Side-chain replacements in a nanobody against a phage connector protein

The target is the phage gp6-like head-tail connector protein from Hydrogenobacter.

Target sequence: MISVEEVKEFLKNADIPDAEVQKAISLAYGRFVRLTNIAPDESNPQHRQALIILAVLELASFINLYYRQNNAEFIRTKELTAEVERLLNLTPKGAVIWQTI

Starting nanobody, numbered sequentially rather than by an antibody scheme: QVQLVESGGGSVQAGGSLRLSCAASGSTSSIEVMAWFRQAPGKGREGVAVIDKDGNSADAVKGRFTISQDNAKNTLYLQMNSLKPEDTAMYYCAASTKPSYVVRVNDLGLYNYWGQGTQVTVSS

Computed backbone of the complex, before any changes:
């Protein structure tokens, strides 16, 4: 299972409550299975990176709502989505290529 | 290589407005993020506003300045309203060709191309 610390390190943001990050990780695992129809292989670096990015995507709304105070930043959700698609060999419309992931 | 040239600086009285421009040339299709920074005498360079190629933006001036871009002209803009003497600084255009997923206005290390700056002076 990917860790809260791995997600926070990717965001470079330690201020997000651990509980919110854990919820995002759980949702990321569900979304991984929906996109690929396979279980994540946590020893596979591409799967681990995709799970981290999916968790960050789940957090994007939370960050925009709760950390607006002089934290002049944004999450590039279009670029993150494209990176998940690249890591998991998905087409831009979410179709799975019939290759091993 | 990317080259950046700022213009539009000048002197203005407090409460006034200015519009800065930054013309980008060279390998501009590689640009992912562009930003405005400023540096007042005796202070460090600080981020003012940032925009990416998809139009996501952020600023550190509480909405008084608006960053925008014209991709057809490879030009970045900073509309500066309600100017205060504390806005007096050299203003720099910056660009990044690096992969980025979380963009912060004060992340100096993101930017690998810089202009020479344009002076903005706001008198009281």
């Amino acid at each position: 299972m990917i860790s809260v610390e791995e997600v926070k390190e990717f965001l470079k943001n330690a201020d997000i409550p651990d509980a919110e990050v854990q919820k995002a990780i759980s949702l990321a695992y569900g979304r991984f299975v929906r996109l690929t129809n396979i279980a994540p292989d946590e020893s596979n670096p591409q799967h681990r990176q995709a799970l981290i990015i999916l968790a960050v995507l789940e957090l994007a709304s939370f960050i925009n709502l709760y950390y607006r105070q002089n934290n002049a930043e944004f999450i590039r959700t279009k670029e993150l989505t494209a990176e998940v698609e690249r890591l998991l060999n998905l087409t831009p419309k979410g179709a799975v290529i019939w290759q091993t992931i | 290589q990317v080259q950046l040239v700022e213009s539009g600086g000048g002197s203005v009285q407090a409460g006034g407005s200015l519009r800065l421009s930054c013309a980008a040339s060279g390998s501009t299709s590689s640009i992912e993020v562009m930003a405005w920074f400023r540096q007042a005498p005796g202070k460090g360079r600080e981020g003012v506003a940032v925009i990416d190629k998809d139009g996501n933006s952020a600023d550190a001036v509480k909405g008084r300045f608006t960053i925008s871009q014209d991709n057809a002209k490879n030009t970045l803009y900073l509309q500066m309203n309600s100017l205060k003497p504390e806005d007096t600084a050299m203003y720099y255009c910056a660009a990044s060709t690096k992969p980025s997923y979380v963009v912060r206005v004060n992340d100096l290390g993101l930017y690998n191309y810089w202009g020479q700056g344009t002076q903005v002076t706001v008198s009281s």

Every structure and every effect on binding described here is a computational prediction, not a measurement.

Round 1 makes the replacements D54E in CDR2 and V102K in CDR3 of the nanobody, and predicted affinity decreases. Binder Glu54 reaches target Lys78 but, like the original aspartate, lies near the negative charge of target Glu79. Binder Lys102 keeps the valine's contact with target Ile75, touches target Glu73 and hydrogen-bonds to the backbone of target Leu11. Meanwhile binder Arg104 loses its own bond to that backbone, and binder Ser100 loses one to target Arg76. The lysine may simply compete with a neighbor for the same partner. The starting design remains the parent sequence.

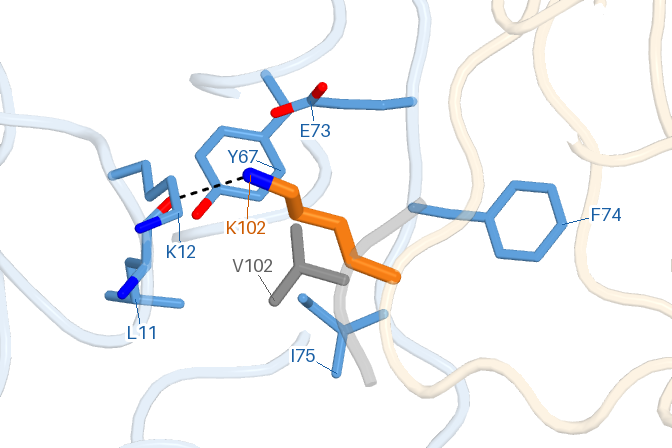
V102K near target Leu11, Glu73 and Ile75, with the old side chain in gray, the new one in orange and target residues in blue. Dashes in these pictures mark polar contacts in a single prediction; the discussion ignores those that don't recur across predictions.

Round 2 combines D54E with A58D, also in CDR2, and predicted affinity increases greatly. Binder Ala58 only rests against target Ala72 and Glu73. Asp58 still touches the alanine, and its carboxylate adds a salt bridge to target Arg68 and a hydrogen bond to the backbone of target Glu73. Further contacts appear as binder Val50, Ala60 and Arg104 meet target Ala72, Asn71 and Gln69, respectively. Binder Glu54 touches target Glu79, still a pairing of like charges, so Asp58 is the likelier source of the gain, although it is not tested alone. Both replacements enter the parent sequence.

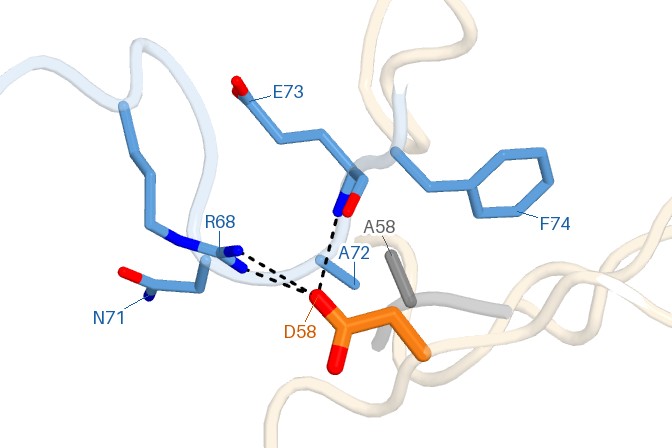
A58D with target Arg68 and the stretch from Asn71 to Phe74.

In round 3, D59V in CDR2 and Y101L in CDR3 give a much poorer predicted binder, which is set aside. Binder position 59 only grazes the target with either side chain. Binder Tyr101, by contrast, lies against Phe10, Glu79, Leu80 and Glu83 on the target's helices. Leucine preserves the main-chain hydrogen bond to target Arg76 but no longer reaches target Glu83. This surface may need the length and flat face of tyrosine, though a cost from Val59 cannot be excluded.

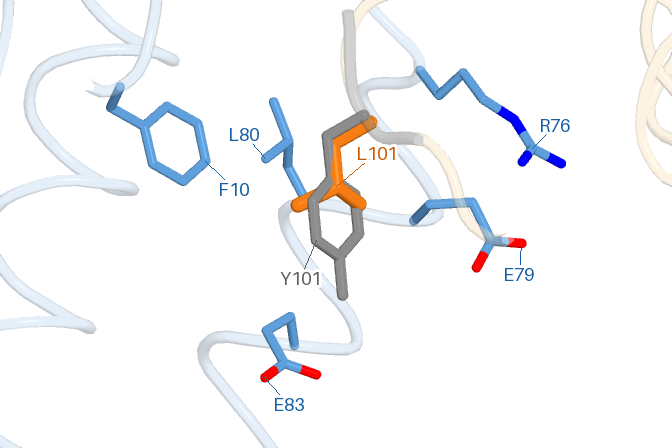
Y101L among target Phe10, Arg76, Glu79, Leu80 and Glu83.

Round 4 introduces E32S in CDR1 and R104I in CDR3, which are predicted to weaken binding. Binder Ser32 cannot reproduce the glutamate's salt bridge to target Arg76. Binder Ile104 touches target Lys12 and Asn70, but gives up the arginine's salt bridge to target Glu73 and its hydrogen bond to the backbone of target Leu11. The backbones of binder Val105 and Asn106 also release target Asn70. New contacts, including a salt bridge from binder Asp107 to target Lys12, apparently fail to compensate, and the parent sequence is kept.

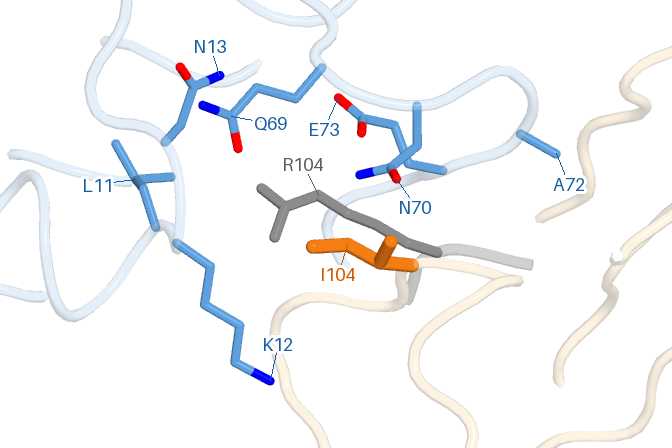
R104I beside target Leu11, Lys12, Asn70 and Glu73.

Round 5 tests Y101I and R104K, and predicted binding is sharply reduced. Binder Ile101 retains target Phe10 and Leu80 but loses target Glu79 and Glu83, again covering less of the helical surface than tyrosine. Binder Lys104 hydrogen-bonds to target Gln69 and the backbone of target Lys12, yet forms no salt bridge with target Glu73. Positive charge alone may be insufficient here, since arginine's broad guanidinium group can engage partners in ways that a lysine amine cannot. Neither replacement is carried forward.

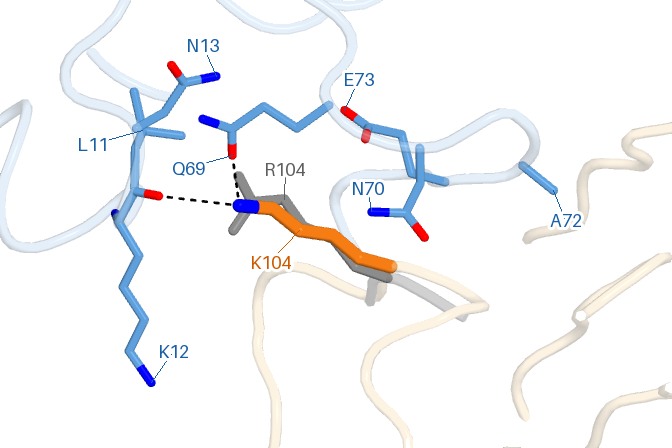
R104K with target Leu11, Lys12, Gln69 and Glu73.

With R104F and V105L in round 6, predicted affinity decreases steeply. The variant cannot be placed reliably on the target, so its contacts are unknown. In the parent sequence, which is retained, binder Val105 sits against target Ala72 and uses its backbone to bond with target Asn70 and Ala72. A larger leucine might disturb that close approach, while phenylalanine has none of the charge or side-chain hydrogen bonding of binder Arg104.

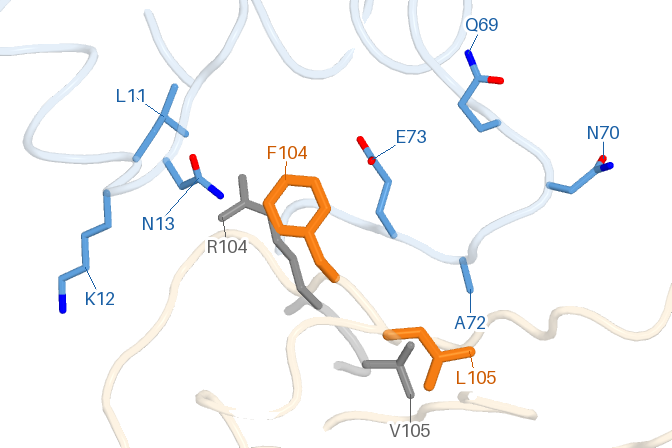
R104F and V105L, shown with target Leu11, Asn70, Ala72 and Glu73.

Round 7 makes S100V and V103A in CDR3, and the pair is predicted to weaken binding greatly. The contacts do not explain this result. Binder Val100 keeps a backbone hydrogen bond to target Arg76, and binder Ala103 still pairs with the backbone of target Phe74 and touches both target residues. One possibility is that alanine fills the space beside them less completely than valine. The parent sequence stands.

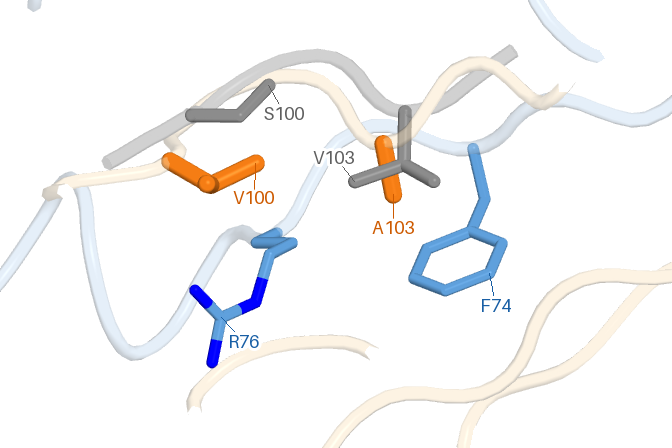
V103A and S100V with target Phe74 and Arg76.

Round 8 pairs D58E with V105H and yields a far poorer predicted binder. No dependable bound structure emerges, so any explanation rests on the parent sequence, which stays in place. Glutamate lengthens the binder side chain that links target Arg68 to the backbone of target Glu73, and histidine puts a bulky polar ring where valine meets target Ala72. Either could upset the fit.

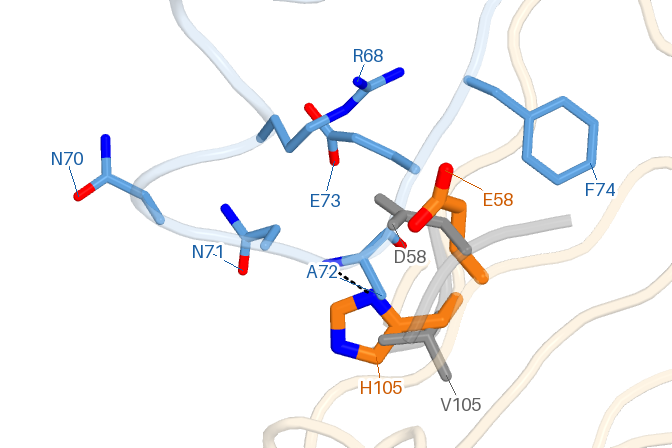
D58E and V105H, shown with target Arg68, Asn70, Ala72 and Glu73.

In round 9 the replacements are E54V and D58E, and predicted binding is greatly reduced. Binder Val54 makes no consistent contact with the target. Binder Glu58 lies along target Ala72, Glu73 and Phe74, but lacks both the salt bridge and the hydrogen bond of aspartate. The contacts that binder Val50, Ala60 and Arg104 gain in round 2 also disappear, suggesting that one extra methylene group may alter how this whole region sits. The variant is discarded.

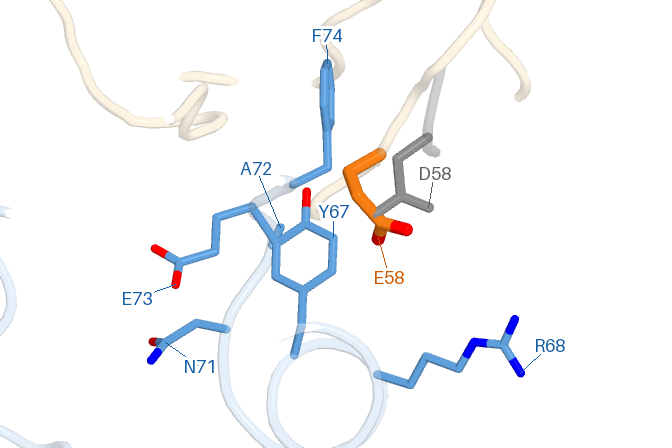
D58E near target Arg68, Ala72, Glu73 and Phe74.

Round 10 introduces I51M in CDR2 and S100H in CDR3, and predicted binding is essentially unchanged. Binder residue 51 only brushes target Phe74 in either form. Binder residue 100 bonds to target Arg76 through its backbone, which histidine supplies as readily as serine. Neither side chain appears to contribute much to the interface, and the parent sequence keeps Ile51 and Ser100.

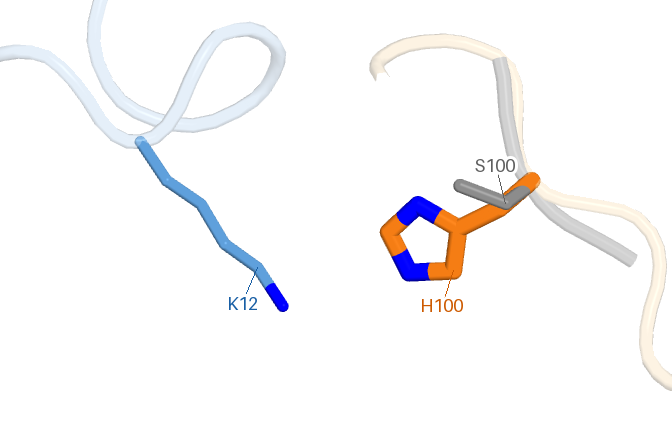
S100H, shown with target Lys12.

Round 11 combines D58E with D59Y, and predicted affinity decreases markedly. Binder Tyr59 makes only glancing contact with target Ala72. This time binder Glu58 does form the salt bridge to target Arg68, but the hydrogen bond to the backbone of target Glu73 is still missing, as are the round 2 contacts of binder Val50, Ala60 and Arg104. The salt bridge alone therefore seems insufficient, and the shorter aspartate probably suits this site because it can make both polar contacts together. The parent sequence is retained.

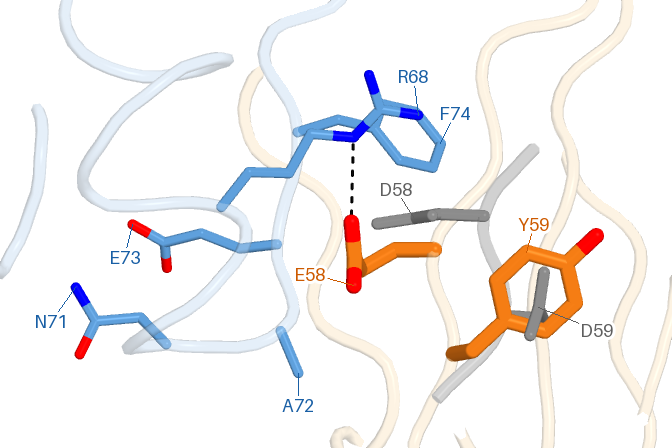
D58E and D59Y with target Arg68, Asn71, Ala72 and Glu73.

The round 12 replacements, D52E and D58V in CDR2, are predicted to weaken binding substantially and are not kept. Binder Glu52 preserves the aspartate's salt bridge to target Arg76 and its contact with target Phe74. Binder Val58 touches target Arg68 and Glu73, but its hydrocarbon side chain can bond with neither. Binder Val50 and Ala60 lose their packing, while binder Glu54 gains a salt bridge to target Lys78. The missing polar contacts at position 58 are a plausible cause, though the longer Glu52 may contribute.

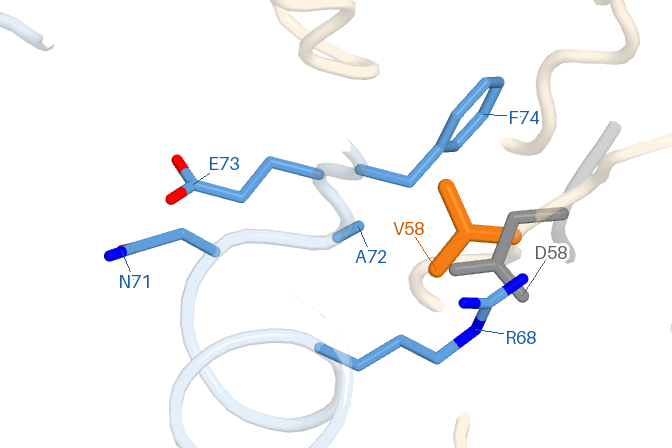
D58V beside target Arg68, Ala72, Glu73 and Phe74.

Round 13 tests D52T and K53W in CDR2, giving a much poorer predicted binder. Its position on the target is uncertain. In the parent sequence, binder Asp52 joins binder Glu32 in pairing with target Arg76, whereas binder Lys53 hardly reaches that residue. Threonine removes one of these negative charges, and tryptophan adds considerable bulk next to it. Either change could be responsible, and both are dropped.

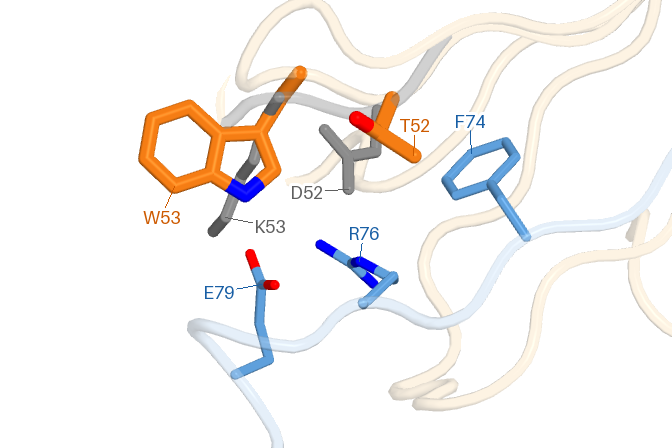
D52T and K53W, shown with target Phe74, Arg76 and Glu79.

In round 14, D52Q and E54R greatly reduce predicted binding. An arginine at binder position 54 could in principle complement target Glu79, but no trustworthy model of the complex is available to show this. Glutamine at binder position 52 has no charge to offer target Arg76. Together the replacements make CDR2 more positive near target Arg76 and Lys78, which may be unfavorable. The parent sequence does not change.

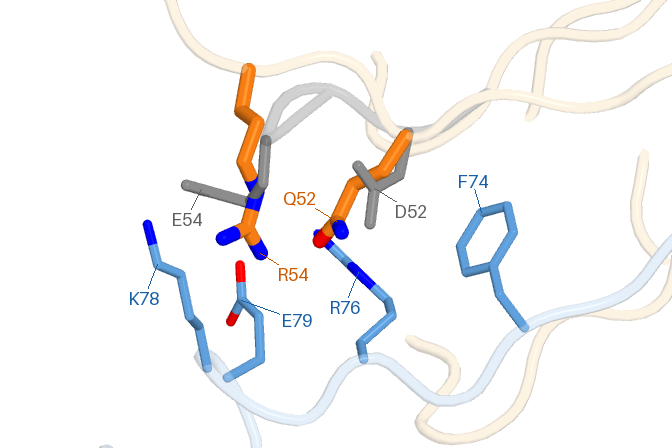
D52Q and E54R overlaid on the parent's pose, with target Phe74, Arg76, Lys78 and Glu79.

Round 15 makes D52H and S57Y in CDR2, and predicted affinity again decreases steeply. The bound arrangement is too uncertain to interpret. Binder Ser57 has only marginal contact with target Phe74 in the parent sequence, which is kept, while histidine removes the carboxylate of binder Asp52. Rounds 13 to 15 all lose both this charge and a well-defined binding mode, whereas the Glu52 variant keeps both. The pattern suggests that an acid matters here, although each variant carries a second replacement.

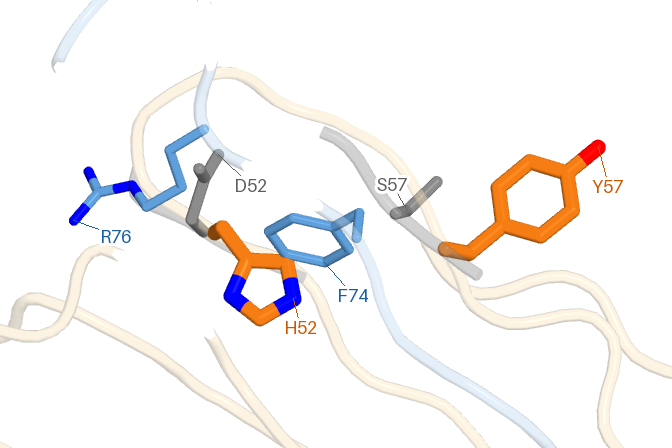
D52H and S57Y overlaid on the parent's pose, with target Phe74 and Arg76.

Round 16 brings in E54W and V105P, which are predicted to weaken binding severely. The variant has no reliable placement from which to read contacts. Proline lacks an amide hydrogen and restricts the main chain, so it could disrupt the backbone bonds between binder position 105 and target Asn70 and Ala72. Tryptophan may also be hard to accommodate beside target Glu79. Neither replacement is adopted.

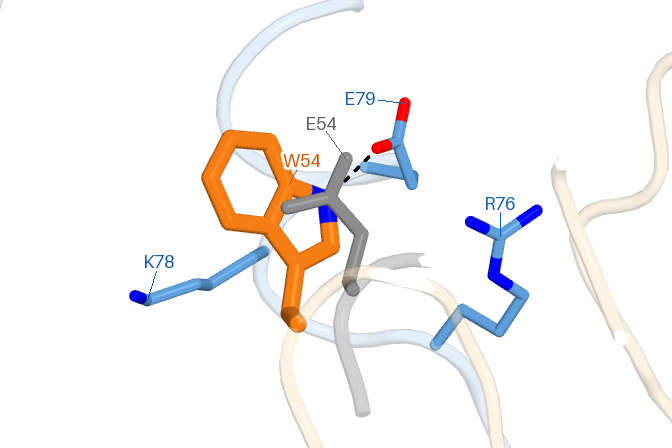
E54W, shown with target Arg76, Lys78 and Glu79.

Round 17 introduces E54T and V103I, and predicted binding is improved. Binder Thr54 offers target Glu79 a hydrogen bond from a neutral hydroxyl in place of a repelling carboxylate. Binder Ile103 keeps the backbone pairing with target Phe74 and the packing against target Phe74 and Arg76, perhaps filling that space more fully. Binder Val102 also gains contact with target Leu11, and binder Arg104 adds a hydrogen bond to the backbone of target Lys12. The separate contributions of the replacements are unknown, and both enter the parent sequence.

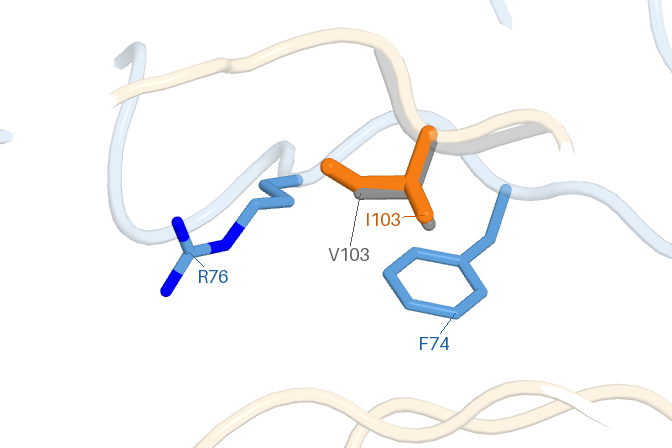
V103I against target Phe74 and Arg76.

Round 18 applies D58E and R104L to this new parent sequence, and the result is a far poorer predicted binder. The complex cannot be modelled with confidence. Leucine cannot make the bonds from binder Arg104 to target Glu73 and the backbones of target Leu11 and Lys12, and glutamate at binder position 58 accompanies a large predicted loss each time it appears. Both probably contribute, and neither is retained.

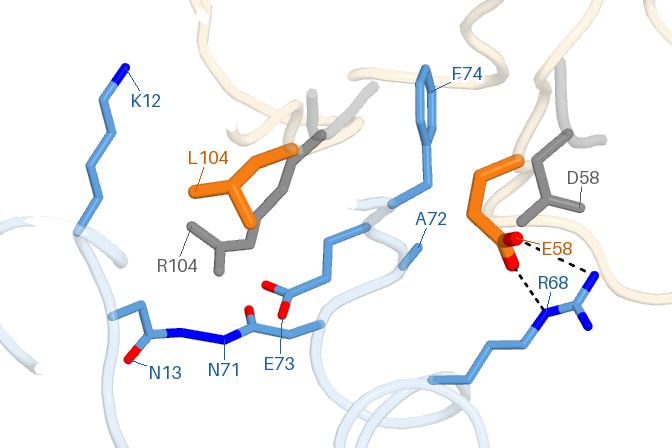
R104L and D58E, shown with target Lys12, Arg68, Ala72 and Glu73.

The best design overall is that of round 17. It differs from the starting nanobody by D54T, A58D and V103I, its predicted affinity is much higher, and its interface is modelled with confidence.

Final sequence: QVQLVESGGGSVQAGGSLRLSCAASGSTSSIEVMAWFRQAPGKGREGVAVIDKTGNSDDAVKGRFTISQDNAKNTLYLQMNSLKPEDTAMYYCAASTKPSYVIRVNDLGLYNYWGQGTQVTVSS

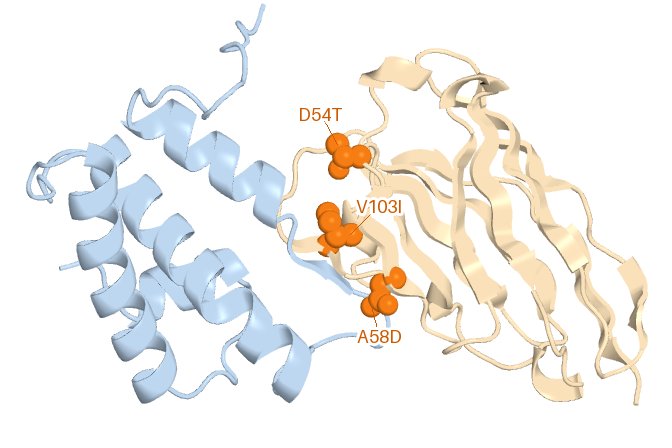
The final complex, with the target in pale blue, the binder in pale orange and the side chains that differ from the start as orange spheres.

For this target, the predictions favor a binder whose CDR3 backbone hydrogen-bonds along target Asn70, Ala72, Phe74 and Arg76. On that loop they favor tyrosine at 101 to cover target Phe10, Glu79, Leu80 and Glu83, and branched hydrophobic residues at 102, 103 and 105, with valine, isoleucine and valine the preferred set. Arginine at binder position 104 serves both target Glu73 and the backbone of target Leu11 and Lys12.

Outside CDR3, the predictions favor acids facing the target's arginines: binder Glu32 and Asp52 for target Arg76, and specifically aspartate at binder position 58 for target Arg68 and the backbone of target Glu73. A small, neutral hydrogen-bond donor at binder position 54 suits target Glu79. Because the replacements come in pairs, these single-position preferences remain inferences. With that caution, the predictions argue against removing the binder's charges at 32, 52 or 58, lengthening Asp58, shrinking residues 101 or 103, replacing Arg104 even with lysine, or placing lysine at 102 or proline or a larger side chain at 105.